Designing a minibinder against an acyl-CoA thioesterase

A phenylalanine at the end of a strand marks one side of this site on an acyl-CoA thioesterase from Actinomycetota. The strand runs to it from a hydrophobic stretch through alternating charged and nonpolar residues, and a helix lies nearby.

Target: MFVHRERVRFRDLDPMGHVNNAVFLTYIESARVEFLRHLGAAPTLDDMGIIVARAEIDFRAPVRLGDEVEVSVSASRFGDKSFDLEHELRVDGKVVAEAKTVLVSYDYSKREPVPIPDEWREKLAA

Starting binder, 64 residues: RRRSPVADVVTQRGSNLRVTLDIDLDPSDDDGFFRATVTITDDDTGDVDVYDIDVALKDFFHLD

Co-folded model of the target and the binder:
Amino acid sequence: MFVHRERVRFRDLDPMGHVNNAVFLTYIESARVEFLRHLGAAPTLDDMGIIVARAEIDFRAPVRLGDEVEVSVSASRFGDKSFDLEHELRVDGKVVAEAKTVLVSYDYSKREPVPIPDEWREKLAA
Amino acid sequence: RRRSPVADVVTQRGSNLRVTLDIDLDPSDDDGFFRATVTITDDDTGDVDVYDIDVALKDFFHLD
């Protein structure tokens, strides 16, 4: 199980001192990028990549300055052209948000989904 | 850095929400954009808000 850590910054806070919901999306994105980089499957700018086709995020509890947010990343489903990542966001072991994202292997020059490259599939399944 | 259109619609909501984002990957007439639907459900009240937005192709790259 891959875990990415984020330290809450003052600029992340809304006027009530809680992390803005939009910032949670940024934490999830950072975790995904770090996970893919760890596997050697990071997207490129020019040709092939990974697109978020669907995301479901449950926001359950506020997060405050001084908290450290742990974002887990796990692969839960593989299709021909898509895969799912699941996330739990935790502060001091308590779940503050949960997410599932559906990611699609995509050819930017052809502008269409394409099968997940075998190398990526093997790395994601490990 | 500019926030994505998705961030704009989920910003300033309370806690205990479910947010669903669906992106239509079929090419639009505007080659630079995908159509997307954001659904926000307040699990405390049951209120549902739905937003139709355009998401630029570049928003799917990791850009700083």

At the start, the binder's first strand pairs with target A53, A55, I57 and that phenylalanine, F59, while its second helix rests against target I51, V52 and Y108. Every structure and outcome here is computed, and none has been confirmed by experiment. Each design is made from the incumbent, the best one so far. Target residues are labelled as such, and all others are the binder's.

Q: D64, the last residue, has no stable target contact. What would you expect from D64->N?

A: Probably weaker binding. The variant cannot be placed confidently on the target, so contacts offer no explanation. The start remains the incumbent.

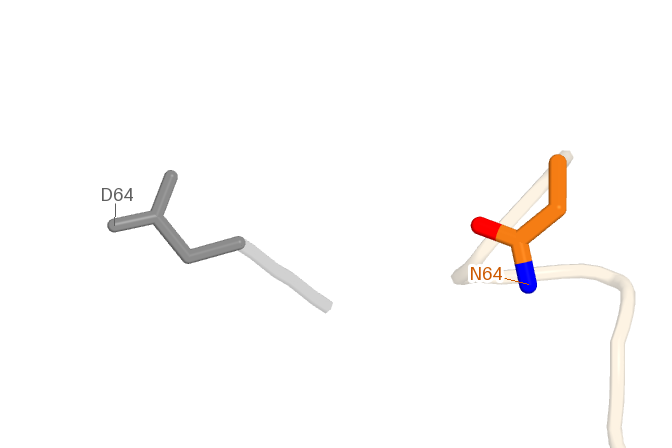
D64->N is shown with the old side chain gray and the new orange; target residues, blue in close-ups, are too distant to appear. Here and below, any dashes link polar atoms that lie close in one sampled model; the text follows the consensus of the predictions, so the two can differ.

Q: L17, in the first strand, pairs with the backbone of target F59 and leans against that residue. Does L17->S outperform the incumbent?

A: Yes, in the prediction, and the edit is kept. S17 retains the backbone hydrogen bond without the packing, and P27 now meets target R111. A small side chain may let the strands pair more comfortably.

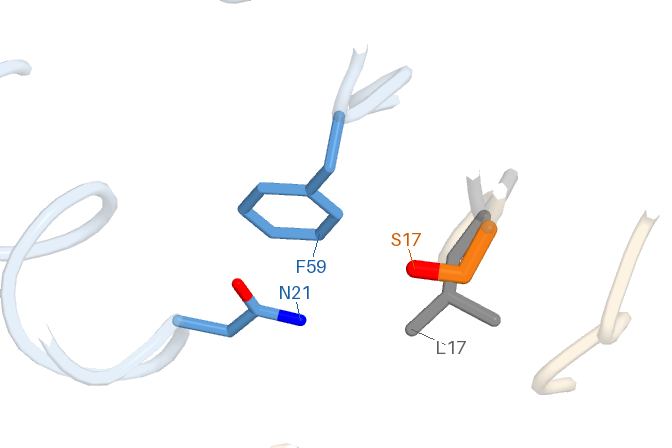
L17->S is shown beside target N21 and F59.

Q: Loop residues S28 and D64 both lack lasting target contacts. Are S28->L and D64->N together expected to enhance or reduce affinity?

A: They are expected to enhance it, and both carry forward. L28 has no steady partner, and N64 grazes target L45 and Y108. The D29 backbone bonds to target R111 as D31 loses its salt bridge there, and T11 stops packing against target N20. D64->N alone hurt an earlier background, but these contacts do not explain why the pair helps.

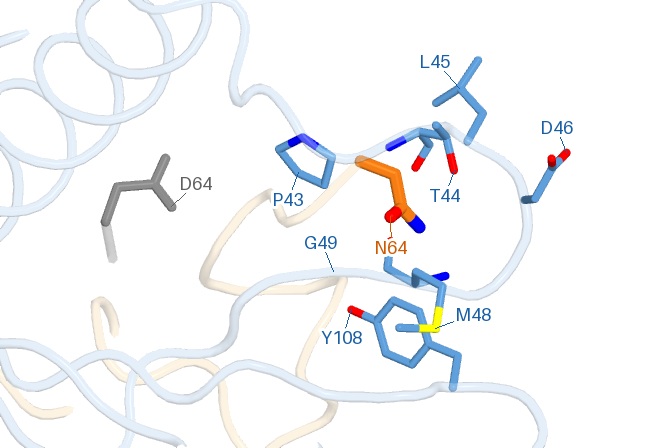
D64->N is shown near target L45, M48 and Y108.

Q: First-strand R18 forms salt bridges with target E56 and D58, while second-helix F61 brushes target E29. What would you expect from R18->Y with F61->Y?

A: Weaker binding is predicted, so neither is kept. Y18 hydrogen-bonds to target E56 and lies along target E56, I57 and D58, while Y61 meets target Y108. Losing a positive charge beside two carboxylates is a plausible cost, though neither edit is isolated.

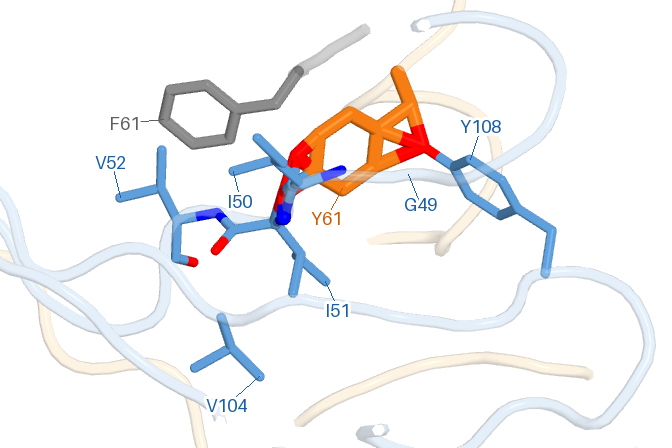
F61->Y is shown with target I50, I51, V52 and Y108.

Q: Second-strand F34 lightly contacts target Y106, and second-helix F60 just reaches target E29. Does F34->I with F60->Y beat the incumbent?

A: No, it is predicted to underperform and is dropped. I34 makes no lasting contact. Y60 sits against target I51 and V52, bonding to the latter's backbone, and the R13 and G14 backbones bond to target N21. These gains leave the decline unexplained.

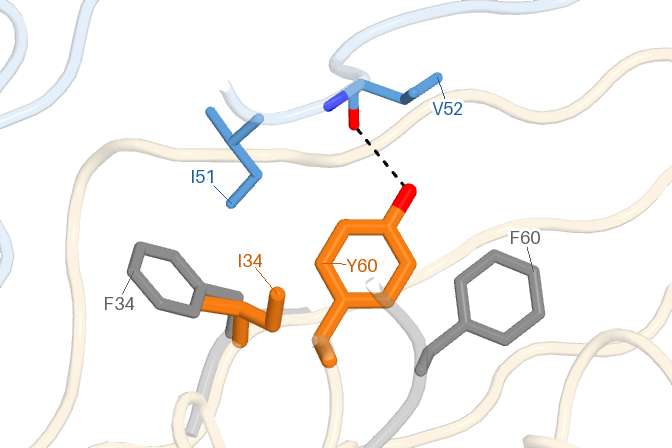
F60->Y and F34->I are shown with target I51 and V52.

Q: First-strand T20 skims target R54, A55 and E56, and F60 still grazes target E29. Should T20->I with F60->A raise or lower affinity?

A: It is expected to raise it, giving a new incumbent. I20 rests on target E56. A60 fits against target I51 and makes a backbone-to-backbone hydrogen bond with target V52. L57, F61 and H62 gain contacts with target Y106, I50 and E29 respectively, while V10 leaves target A22 and D29 leaves target R111. Alanine may let the helix settle closer, but isoleucine, which suits strands, could also contribute.

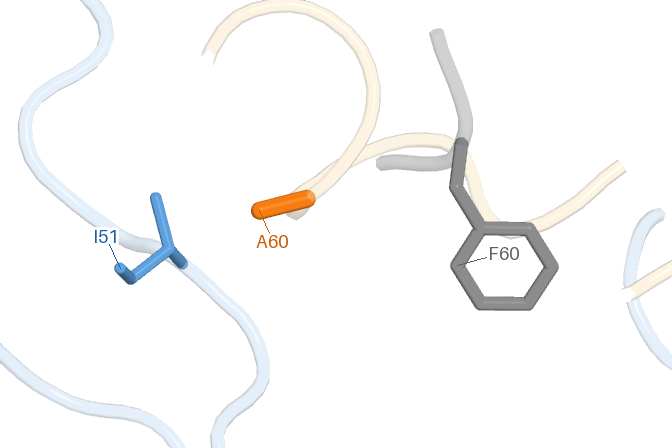
F60->A is shown beside target I51.

Q: T11, in the first helix, hydrogen-bonds to target N20. What would you expect from T11->S?

A: Expect roughly unchanged binding, and the incumbent stays. S11 only brushes target N20 and A22, suggesting that threonine's bond and methyl group add little here.

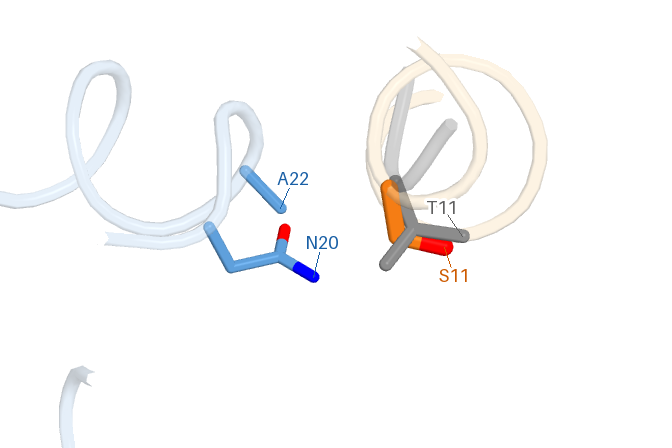
T11->S is shown with target N20 and A22.

Q: R13, in the loop before the first strand, has no consistent target partner. Does R13->A outperform the incumbent?

A: Yes, by a large predicted margin, and it carries forward. A13 nestles against target F59, and its backbone bonds to target N21. V10, D30 and F61 gain contacts with target L25, R111 and Y108 respectively, while L28 and F34 lose packing. Removing a long, charged side chain probably lets the loop approach the aromatic ring.

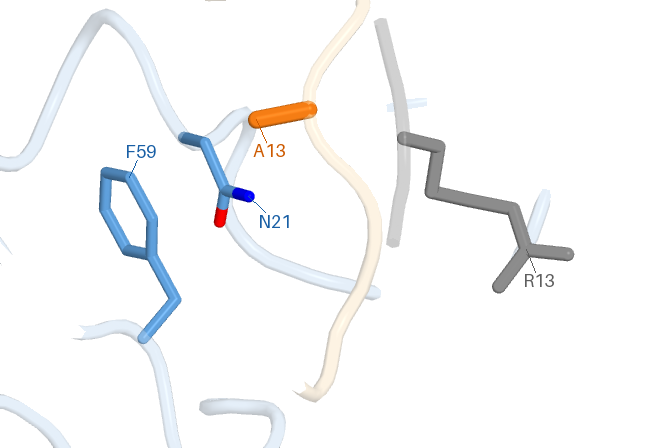
R13->A is shown with target N21 and F59.

Q: A13 now touches target F59 and bonds to target N21. Is A13->S expected to enhance or reduce affinity?

A: It is expected to do neither, so alanine stays. S13 keeps the backbone bond and trades the packing for another hydrogen bond to target N21. Small size seems to matter more than polarity here.

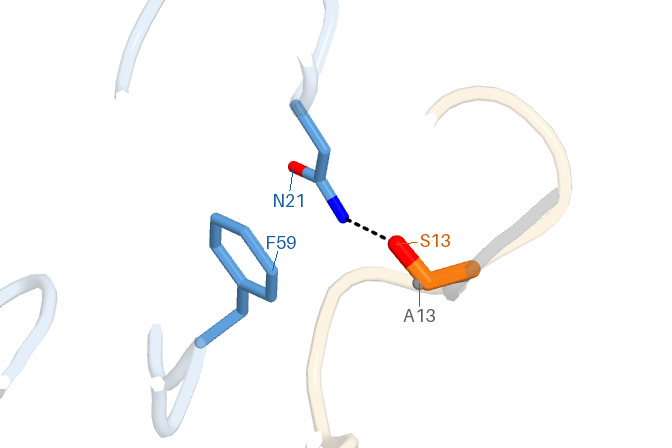
A13->S is shown beside target N21 and F59.

Q: S17 pairs with the backbone of target F59, and L63, in the tail, lies against target L25 and V52. What would you expect from S17->M with L63->I?

A: Expect much weaker binding, and neither edit is kept. M17 preserves the backbone bond, but I63 holds only target V52. N64 loses a bond to target A22, and L57 and F61 lose some packing. Bulk at 17, a tail shifted by isoleucine's branching, or both could be responsible.

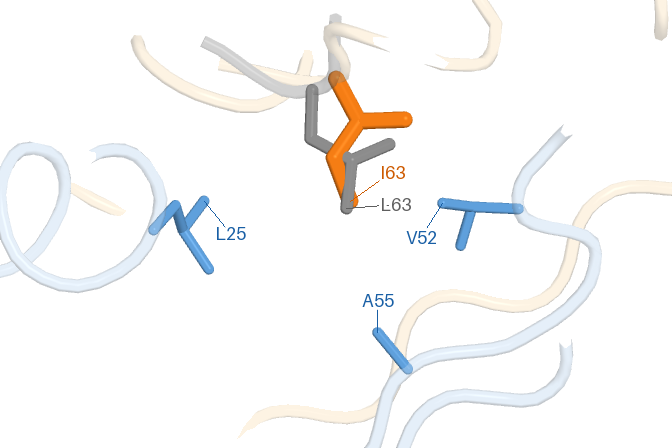
L63->I is shown with target L25, V52 and A55.

Q: L63 contacts target L25 and V52. N64 touches target A22 and L25, bonding to target T26 and the target A22 backbone. Does L63->F with N64->V beat the incumbent?

A: No, it is predicted to fall far short and is discarded. F63 retains only target V52, and V64 only target L25. Valine cannot replace the amide's hydrogen bonds, and phenylalanine may fit leucine's space poorly, but the two effects cannot be separated.

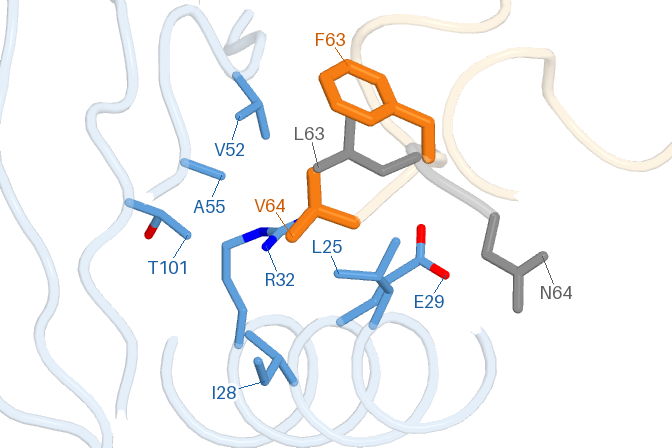
N64->V and L63->F are shown with target L25, E29, R32 and V52.

Q: T11 bonds to target N20. Loop residue D43 forms a salt bridge with target R60, close to the like charge of target D58. Should T11->S with D43->L raise or lower affinity?

A: It is expected to lower it sharply, so the incumbent stands. S11 keeps its bond, while L43 merely grazes target D58. R18 loses its bridge to target E56, and V10 and L21 lose packing. Since T11->S was about neutral earlier, suspicion falls on removing D43's charge, although the background has changed.

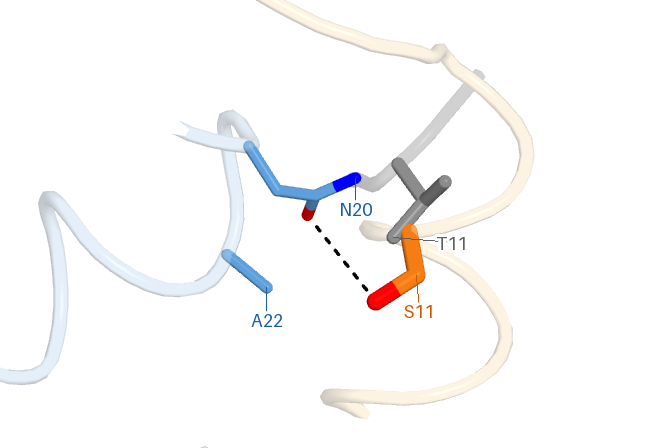
T11->S is shown next to target N20 and A22.

Q: A60 touches target I51 and pairs with target V52, while N64 bonds to target A22 and T26. What would you expect from A60->Y with N64->H?

A: Expect far weaker binding, and both are dropped. Y60 only skims target E29, and H64 target V33. L57 loses target I51 and Y106, and H62 its bond to target E29. One or both larger rings may displace the binder's whole end.

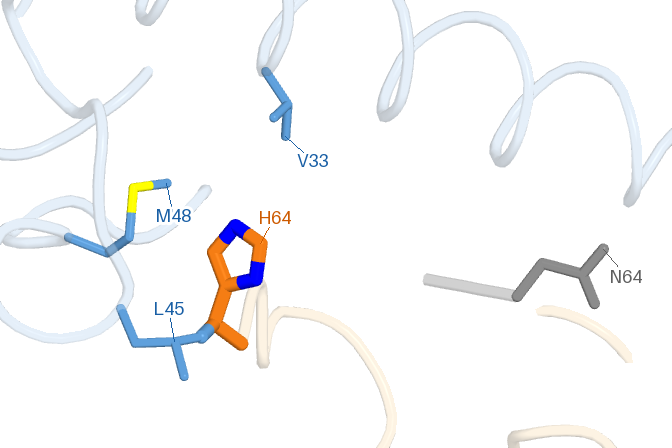
N64->H is shown with target V33, L45 and M48.

Q: S17 holds target F59 through the backbone alone. Does S17->F outperform the incumbent?

A: No, its predicted binding is much weaker, and serine stays. F17 keeps the bond and presses against target N21 and F59, while distant F61 moves from target Y108 to target I50. Leucine also trailed serine, so bulk here probably disturbs how the binder sits, despite the added contact.

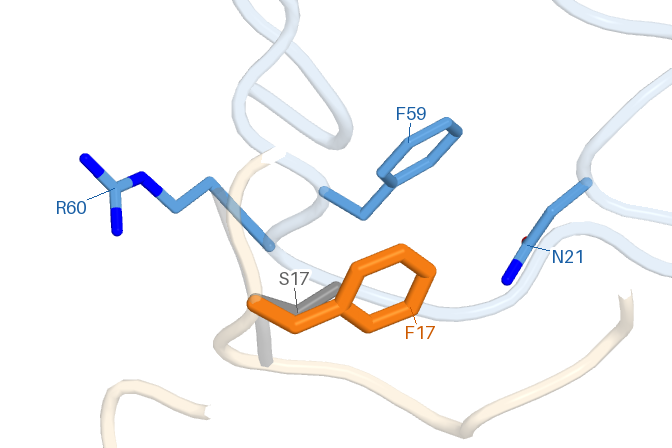
S17->F is shown with target N21, F59 and R60.

Q: First-strand D22 forms a salt bridge with target R54, and second-helix L57 lies against target I51, Y106 and Y108. Is D22->P with L57->I expected to enhance or reduce affinity?

A: It is expected to reduce it greatly, and neither edit survives. No reliable bound arrangement emerges, so only general chemistry can suggest why. Proline removes a charge and tends to disrupt strands, while isoleucine suits helices less well than leucine.

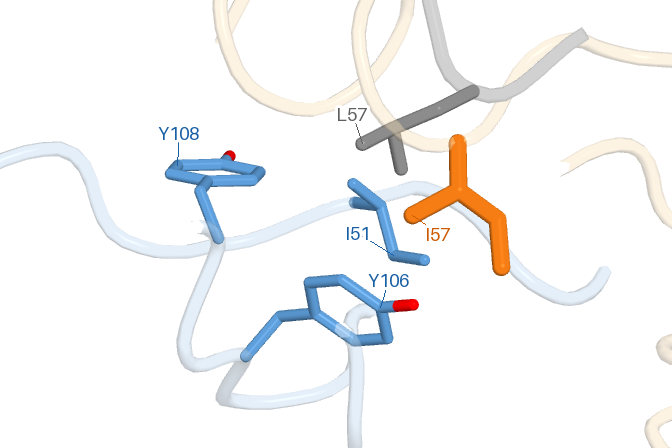
L57->I is overlaid on the incumbent's pose beside target I51, Y106 and Y108.

Q: F61 rests against target Y108. What would you expect from F61->S?

A: Weaker binding is predicted, so phenylalanine stays. S61 makes only glancing contacts, including with target I50, I51 and Y108. L57 loses target I51, and D30 its bond to target R111. Serine is probably too small and polar for this hydrophobic patch.

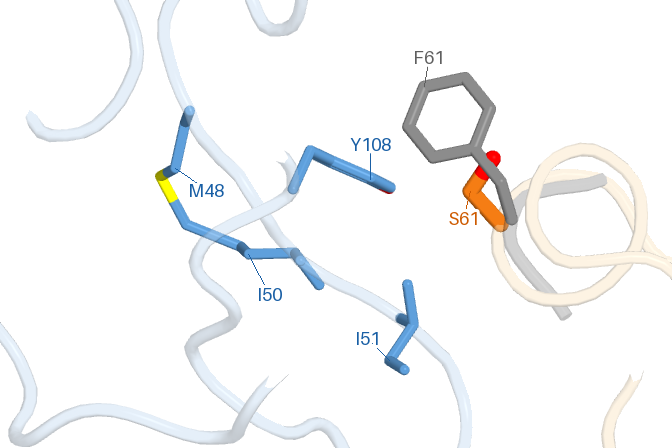
F61->S is shown with target M48, I50, I51 and Y108.

Q: S17 pairs with target F59, and D22 bridges to target R54. Does S17->I with D22->M beat the incumbent?

A: No, it is predicted to do far worse and is not kept. I17 adds packing against target F59, which A13 loses, and M22 touches target R54 without a salt bridge. L57 and L63 also lose contacts. Crowding at 17 would fit the other variants there, but the lost charge pair may matter too.

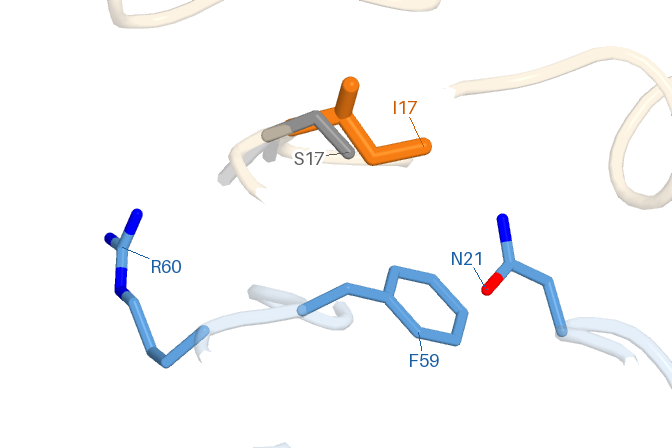
S17->I is shown with target N21, F59 and R60.

The best design overall is the one completed by R13->A, which also carries L17->S, T20->I, S28->L, F60->A and D64->N. Its interface is modelled with confidence, and its predicted binding is far better than the start's.

Final binder: RRRSPVADVVTQAGSNSRVILDIDLDPLDDDGFFRATVTITDDDTGDVDVYDIDVALKDAFHLN

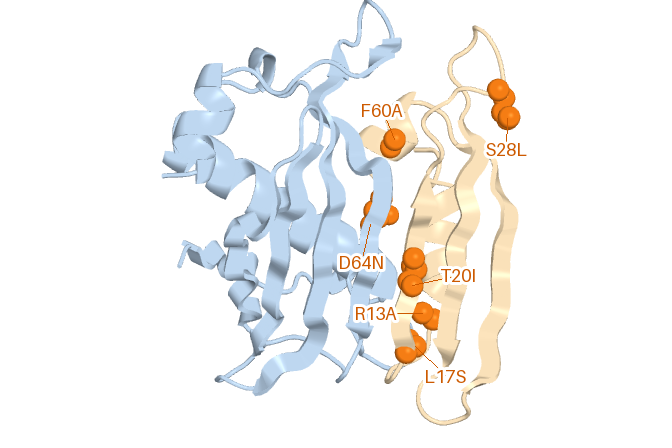
The final complex is shown with the target pale blue, the binder pale orange and side chains that differ from the start as orange spheres.

The predictions favor a binder strand whose positions 17, 19, 21 and 23 pair with the backbones of target F59, I57, A55 and A53. Complementary charges accompany it: R18 for target E56 and D58, D22 for target R54, and D43 for target R60. Every design removing one of these fared worse, though always alongside another edit. Near target N21 and F59, the preference is for small residues, with alanine or serine at 13 and serine at 17.

Around target I51, V52 and Y108, the favored combination places a small A60 between hydrophobic L57 and F61. In the tail, L63 spans target L25 and V52, and N64 hydrogen-bonds to the target helix. Among these, only F61 is supported by a single edit. The predictions argue against arginine at 13, bulk at 17, serine at 61 and, less certainly, aromatic rings at 60 or replacing the tail's leucine and asparagine.